# Fitting a minibinder to a Shewanella HTH domain-containing protein

The site on this HTH domain-containing protein from Shewanella poses a mixed chemical problem. Its helices expose hydrophobic side chains among acidic and basic ones, so a binder has to cover greasy surface without burying unpaired charges. The starting point was a 66-residue minibinder with three helices.

Target sequence: MAQVKRSTPLRHSAWLFMCCCRNRKVSFSAEQVGDASGMPKCLANRFLRDLYREGRLTLEWKGRTGLTNRYWLNDDSPLKPQSQFAKIKANQRIWNSCRIMRNFSIEEIMVTARVARSTVKRYLNALQRAGLIRIRAIEEEMVIYHLNVDCGALAPELIDDGIYAPTKSKFYPYREAL

Starting binder: MSEKEKREIRRLRRQIKRLAREKLRRGPGDRKTMLRVLRLVKLTENIDWDKATPRFLIRMLKRLER

The two are predicted to dock like this:
Amino acid sequence: MAQVKRSTPLRHSAWLFMCCCRNRKVSFSAEQVGDASGMPKCLANRFLRDLYREGRLTLEWKGRTGLTNRYWLNDDSPLKPQSQFAKIKANQRIWNSCRIMRNFSIEEIMVTARVARSTVKRYLNALQRAGLIRIRAIEEEMVIYHLNVDCGALAPELIDDGIYAPTKSKFYPYREAL
Amino acid sequence: MSEKEKREIRRLRRQIKRLAREKLRRGPGDRKTMLRVLRLVKLTENIDWDKATPRFLIRMLKRLER
């Protein structure tokens, strides 16, 4: 298998710049990170936004654009491998939101997992047919689901006639409508 | 989306961000509670604000307040 792509030279240069800023007690922007590392500005902006979402940065103040937002680096603990910046699959994002919220609507999953309604509906329907979630309530035209079975951190996988939970190595067959 | 709804979303967004910061600053109780809070705060950082409704944000605030 080909080695997982790592943009290590640019990512490493950007990281070193941010660590230097931290040591000098100076905030930084994505524009500055891009200029210092050679990273394209759009990529630098995404990199900083991802770090902010991971809790590695604190927003000092908001600029006129995302490129000019000013950040502080919270700590210089090593970055996770580049593979962590690959897009997490939709079903995994949906599952993560379900586990965190425990009681949720389709809208809440769409907004927190950033997944289209049809994709959320399809995955939740499968989880419901397999008994992992159930309808708890209907509140003012909003269906609230409850997570009955928390089968671990890895999203259950849709397979023939049910779902497979990798974390617990357990199969949950679909409940057939009789 | 109405201007009234946009103002309400901005207000709720500020409240969520403030409460999330407070939860991070306060020391956690037990380990399980700490993990729940950290995950919930992380979830709020991923909110798609362009699609968030006041109803959703109010429910999220209630989750953070627990």
């Amino acid at each position: 298998m080909a080695q997982v792509k790592r943009s290590t030279p640019l990512r490493h240069s950007a990281w070193l710049f941010m660590c230097c800023c931290r040591n000098r007690k100076v905030s930084f922007s994505a524009e500055q990170v891009g200029d210092a590392s050679g990273m394209p500005k759009c990529l630098a902006n995404r990199f900083l936004r991802d770090l902010y979402r991971e809790g590695r940065l604190t927003l000092e103040w908001k600029g006129r654009t995302g490129l000019t937002n000013r950040y502080w680096l919270n700590d210089d603990s090593p970055l996770k491998p580049q593979s962590q910046f690959a897009k997490i699959k939709a079903n995994q994002r949906i599952w993560n939101s379900c586990r965190i919220m425990r009681n949720f609507s389709i809208e809440e999953i769409m907004v927190t997992a950033r997944v289209a309604r049809s994709t959320v509906k399809r995955y939740l329907n499968a989880l419901q047919r397999a008994g992992l979630i159930r309808i708890r309530a209907i509140e003012e035209e909003m269906v609230i689901y409850h997570l009955n079975v928390d089968c671990g951190a890895l999203a259950p996988e849709l397979i023939d006639d049910g779902i497979y939970a990798p974390t617990k190595s357990k199969f949950y067959p679909y409940r057939e409508a009789l | 989306m109405s201007e009234k709804e946009k103002r309400e979303i901005r207000r709720l967004r500020r409240q969520i961000k403030r409460l999330a910061r407070e939860k991070l600053r306060r020391g956690p109780g037990d380990r399980k509670t700490m993990l729940r809070v950290l995950r919930l705060v992380k979830l709020t950082e991923n909110i798609d604000w362009d699609k968030a409704t006041p109803r959703f944000l109010i429910r999220m605030l209630k989750r953070l307040e627990r």

All structures and binding effects here were predicted by computation, and none was measured experimentally. At each step, a script made several changes to the reference, meaning the best design so far. Changed residues always belong to the binder, and the residues they touch belong to the target.

## Helices 2 and 3 and the loop between them

Step 1 made L38→A/N46→E/L57→A. Neither leucine had a steady contact with the target, while N46 hydrogen-bonded to the backbone of target T112 and used its own backbone to bond with R114. The combination was predicted to strengthen binding and became the reference. A38 now rested against target L16, and A57 remained out of contact. E46 kept the R114 bond but not the one to T112, and binder I47 lost its packing on V111. A smaller residue at 38 may have let helix 2 settle closer, though the three changes cannot be credited separately.

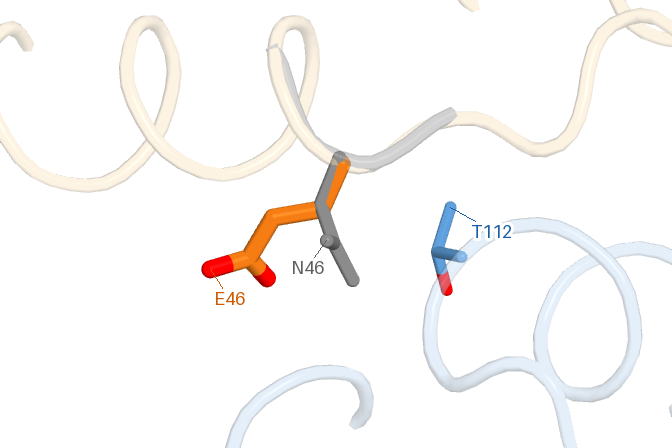
N46→E near target T112, with the old binder laid onto the new pose; close-ups show old side chains in gray, new ones in orange and target residues in blue. These views use one predicted model apiece and draw its polar contacts as dashes; the description keeps to bonds found in a majority of the models.

Step 2 tried A52→L/R55→H/R63→K. A52 had grazed target V111, and R55 had lain against M142. R63 had packed on M101, hydrogen-bonded to the backbone of N103 and formed a salt bridge with E108. The variant ranked far lower and was dropped. It had no reliable pose from which to read new contacts. Shortening both arginines may have cost reach and hydrogen bonding, but the added bulk at 52 could also have mattered.

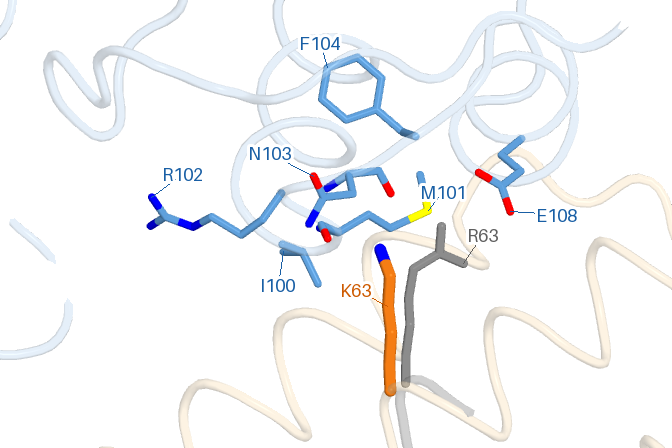
R63→K near target M101, N103 and E108, with the variant laid onto the earlier design's pose.

In step 3 came V41→A/K42→A/F56→I. V41 had no lasting contact, K42 had packed on target H12, and F56 had covered E108, V111 and T112. This design ranked higher and took over as the reference. A41 brushed target L16, A42 sat against both H12 and S13, and I56 packed on E107, E108 and V111, although binder R59 left M142. All three side chains had shrunk, which suggests that a closer fit outweighed the lost bulk.

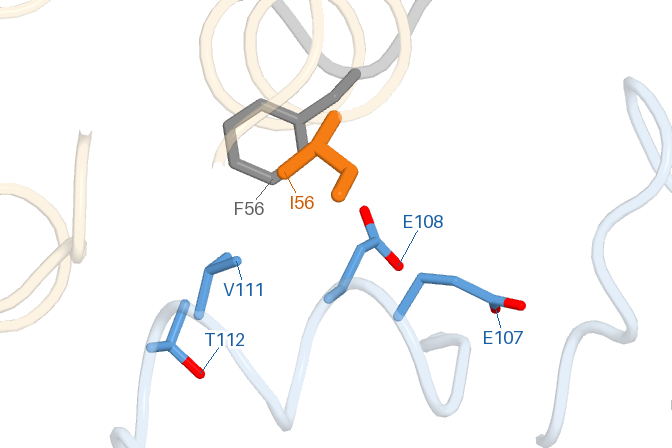
F56→I beside target E107, E108, V111 and T112.

## Contacts around target F17, C20 and V111

Step 4 introduced L24→V/L35→I/E45→K. L24 had touched target C20, L35 had packed on F17 and A36, and E45 had leaned on H12. Predicted binding was essentially unchanged, and the reference stayed. V24 touched L16 as well as C20, and its backbone bonded to target N23 and R24. I35 and K45 kept their predecessors' partners, while binder M34 gained contact with F17 and A38 with L16. These positions apparently tolerated the swaps, including a charge reversal, but the added contacts brought no net benefit.

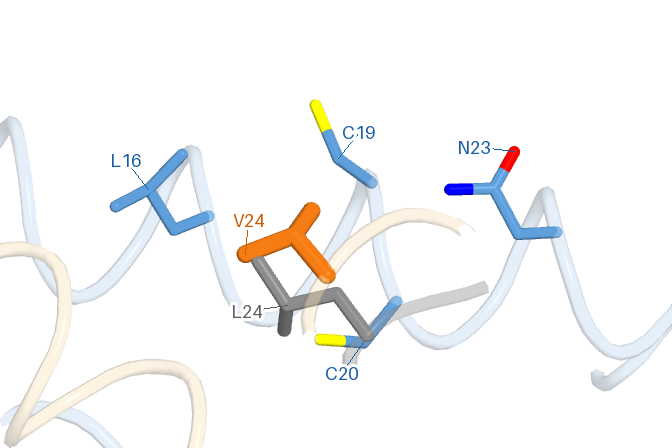
L24→V among target L16, C19, C20 and N23.

Step 5 combined G29→K/L35→I/I56→F. G29 had no regular partner, L35 had rested on target F17 and A36, and I56 on E107, E108 and V111. Together, the changes were predicted to weaken binding and were not kept. K29 reached target R24 and V26, I35 kept the same partners, and F56 traded E107 for T112. New backbone bonds also formed to target N23 and R24. Since I35 had been tolerated in step 4, suspicion fell on the restored phenylalanine or on replacing a flexible glycine with a positive charge beside an arginine.

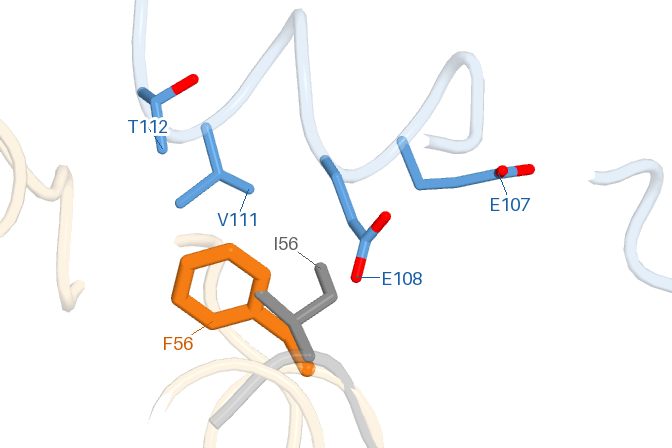
I56→F beside target E107, E108, V111 and T112.

## The ends of helices 1 and 2

The changes in step 6 were L24→I/R31→K/I47→T. L24 had packed on target C20, R31 had sat near the like charge of R70, and the backbone of I47 had bonded to R114. The result was computed to be strongly unfavorable and was set aside. No dependable pose emerged, and the old contacts do not explain why such modest swaps cost so much. One possibility is that the I47 side chain supported the shape of its loop.

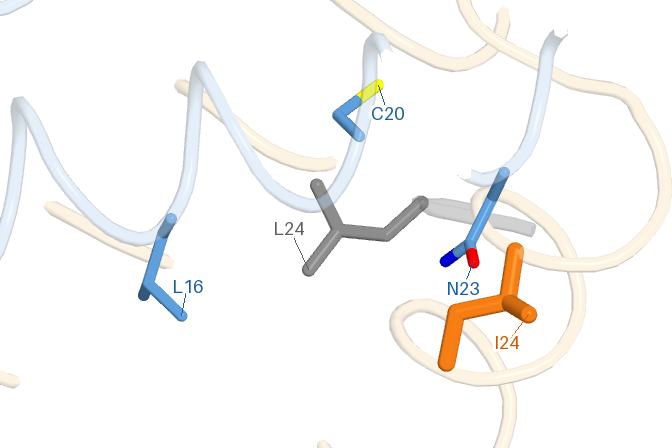
L24→I near target L16, C20 and N23, with the variant laid onto the earlier design's pose.

Step 7 tested R39→H/E46→G/K51→R. R39 had hydrogen-bonded to the backbones of target D35 and A36 and packed on A36 and I100, despite lying near the positive R99. In this reference, E46 formed a salt bridge with R6, touched P9 and made its backbone bond to R114. K51 had only skimmed V111. The design fell far down the ranking and was discarded. Its placement was uncertain, but histidine probably lacked the reach of R39, and glycine removed the charge needed for the salt bridge while possibly loosening the helix end.

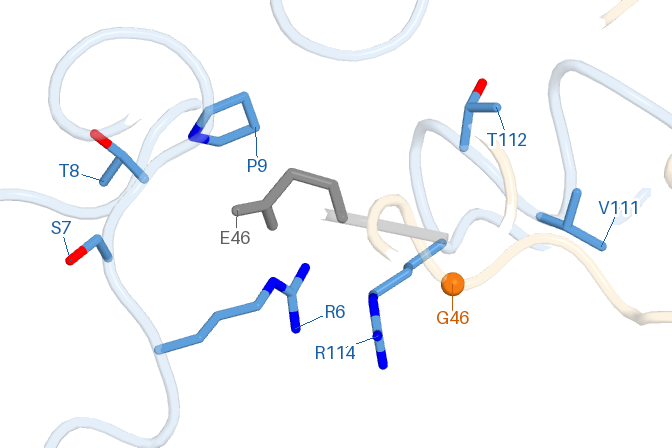
E46→G near target R6, P9 and R114, with the variant laid onto the earlier design's pose.

Step 8 made L24→F/R25→M/G27→V. L24 had contacted target C20, R25 had just reached N23, and the G27 backbone had bonded to target R24. Binding was predicted to weaken, so the reference stood. F24 packed on L16 instead of C20, M25 lay against N23, and binder M34 gained F17. V27 touched C20 and R24 but lacked the backbone bond. The turn may have needed glycine's flexibility more than it needed extra hydrophobic contact.

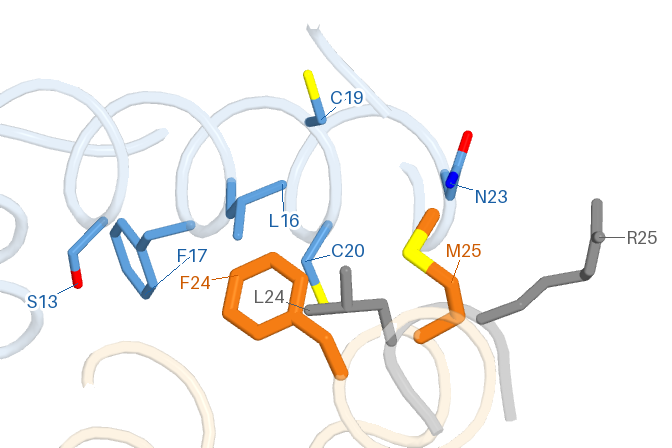
L24→F and R25→M near target L16, C20 and N23.

## The hydrophobic center and its acidic rim

Step 9 brought R31→N/L43→W/R59→V. R31 had been close to target R70, and L43 had nestled against I100, M101 and T112. R59 had packed on E108 and formed salt bridges with E108 and E139. This set ranked much lower and was rejected. The binder shifted, with N31 on target F17, V59 on M101, and W43 adding packing and a hydrogen bond at S97. The salt bridges from position 59 vanished, and binder R39, I56 and R63 lost their packing on I100, E107 and M101, respectively. Tryptophan may have wedged the interface out of position just as valine removed a charged anchor.

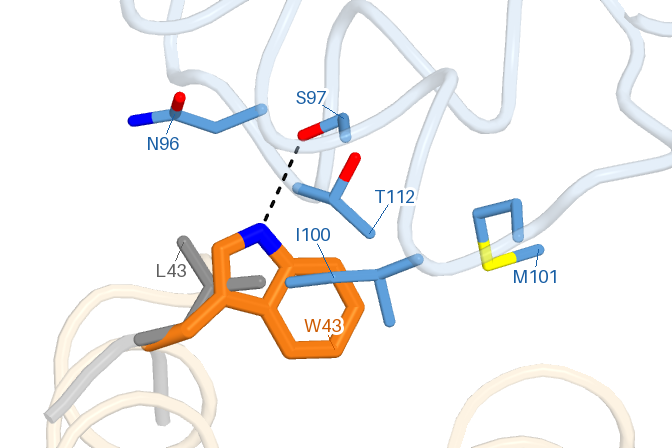
L43→W among target S97, I100, M101 and T112.

Step 10 used L35→W/R39→E/R59→K. L35 had packed on target F17 and A36, R39 had bonded to the D35 and A36 backbones, and R59 had paired with E108 and E139. A large weakening of binding was predicted, and the changes were dropped. The pose could not be trusted. Glutamate might seem a good neighbor for target R99, but it cannot donate hydrogen bonds to backbone carbonyls as arginine can. Crowding at 35 may have contributed too.

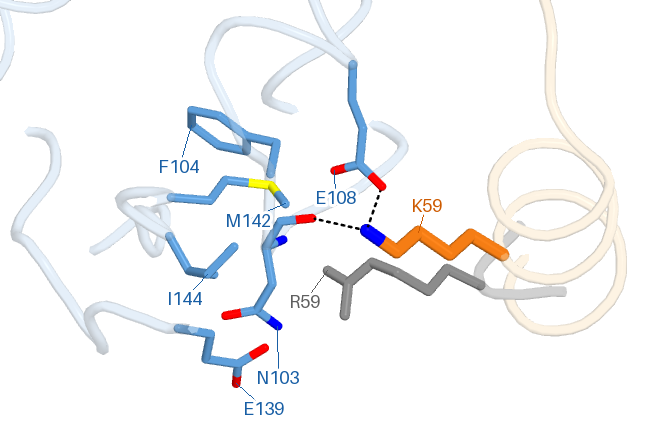
R59→K near target E108, E139 and M142.

In step 11 the changes were G27→T/I47→K/R59→K. The backbones of G27 and I47 had bonded to target R24 and R114, respectively, and R59 had bridged E108 and E139. The combination was computed to be highly unfavorable and was not adopted. No convincing pose was found. Lysine kept the charge at 59 but may have spanned two carboxylates less well than arginine's broad guanidinium group. Either loop could also have been disturbed.

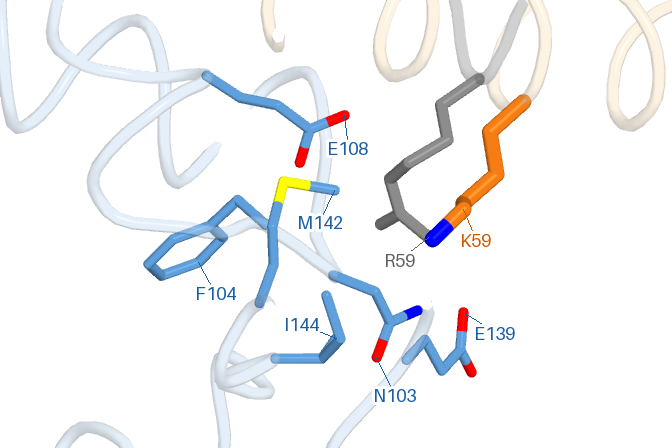
R59→K near target E108, E139 and M142, with the variant laid onto the earlier design's pose.

## Helix 3 and the patch around target H12

Step 12 paired two changes near the end of helix 2 with one in helix 3: E45→Q/I47→H/R63→K. E45 had touched target H12, I47 had made its backbone bond to R114, and R63 had engaged M101, N103 and E108. The reference ranked far above this variant and was retained. The variant's position on the target was unresolved. Because 45 had accepted lysine earlier, positions 47 and 63 were the likelier causes.

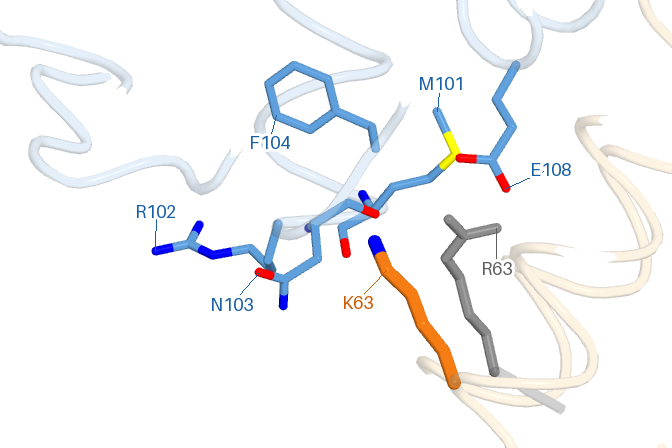
R63→K near target M101, N103 and E108, with the variant laid onto the earlier design's pose.

Step 13 tried L24→G/L40→F/R63→K. The leucines had packed on target C20 and I100, respectively, and R63 had held M101, N103 and E108. Predicted binding weakened sharply, and nothing was carried forward. In a shifted pose, G24 lost contact and F40 spread over I100 and M101. Binder R59 gained E140 and M142 but stopped packing on E108. K63 preserved all of the arginine's listed interactions, so the lost packing at 24 or the extra bulk at 40 offered a readier explanation.

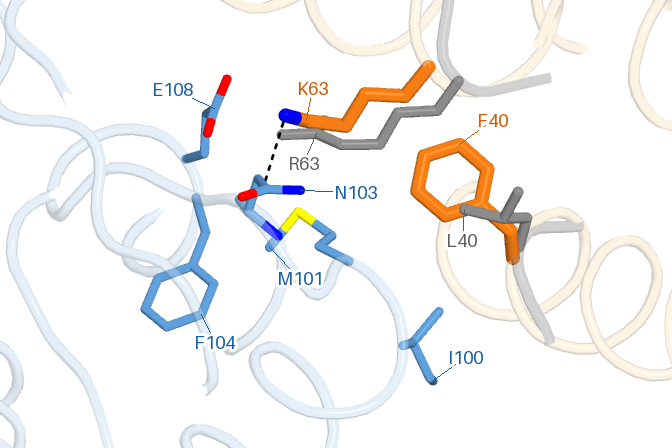
R63→K and L40→F near target I100, M101, N103 and E108.

Step 14 made L24→S/A42→E/R63→K. L24 had rested on target C20, A42 on H12 and S13, and R63 had again engaged M101, N103 and E108. The design ranked far lower and was passed over. The pose moved, and neither S24 nor E42 held a steady contact, whereas K63 again kept its partners. Polar side chains probably suited the two small packing sites poorly.

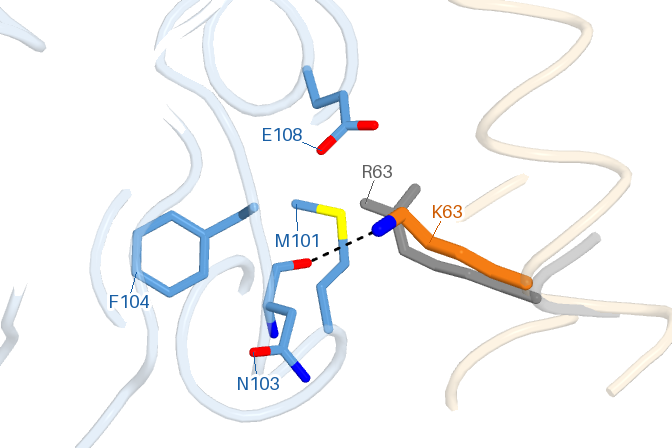
R63→K beside target M101, N103, F104 and E108.

Step 15 introduced L35→Y/A42→L/R59→Y. L35 had lain on target F17 and A36, A42 on H12 and S13, and R59 had formed salt bridges with E108 and E139. These changes were computed to be very unfavorable, leaving the reference in place. No pose was credible. Tyrosine at 59 could not form salt bridges, and the larger residues at 35 and 42 may have held helix 2 away from the target.

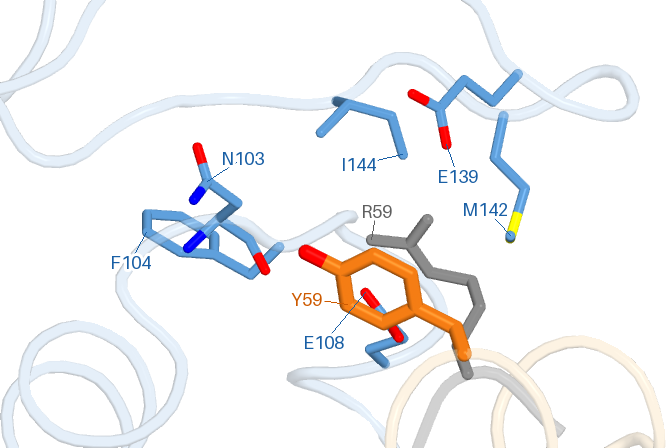
R59→Y near target E108, E139 and M142, with the variant laid onto the earlier design's pose.

## The whole interface

The best design was the one from step 3, carrying L38→A/V41→A/K42→A/N46→E/F56→I/L57→A. It ranked far above the start, and its interface was predicted with confidence.

Final binder: MSEKEKREIRRLRRQIKRLAREKLRRGPGDRKTMLRVARLAALTEEIDWDKATPRIAIRMLKRLER

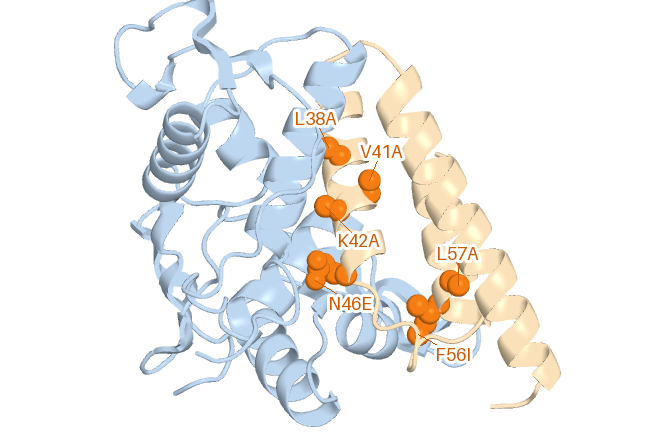
The final complex, with the target in pale blue, the binder in pale orange and side chains that differ from the start as orange spheres.

The predictions favored medium-sized aliphatic side chains on the target's hydrophobic patches: binder L40 on I100, L43 on I100, M101 and T112, and I56 against V111. Leucine or isoleucine suited position 35, and leucine or valine suited 24. Alanines at 38, 41 and 42 were favored along the target helix bearing H12 to F17.

Around that core, the predictions favored R39 reaching the target's D35 and A36 backbones, E46 facing R6, R59 between E108 and E139, and R63 beside N103 and E108. The loops supplied backbone bonds from G27 to target R24, from I47 to R114 and from D48 to V111.

Designs ranked lower when they placed aromatics at 24, 35, 40, 43 or 56, enlarged A42, or replaced G27, I47, R39, R59 or R63, even where lysine preserved an arginine's charge. No change was tested alone, so these preferences remain inferences. Overall, the predictions favored a close fit with charged anchors intact over added bulk or additional contacts.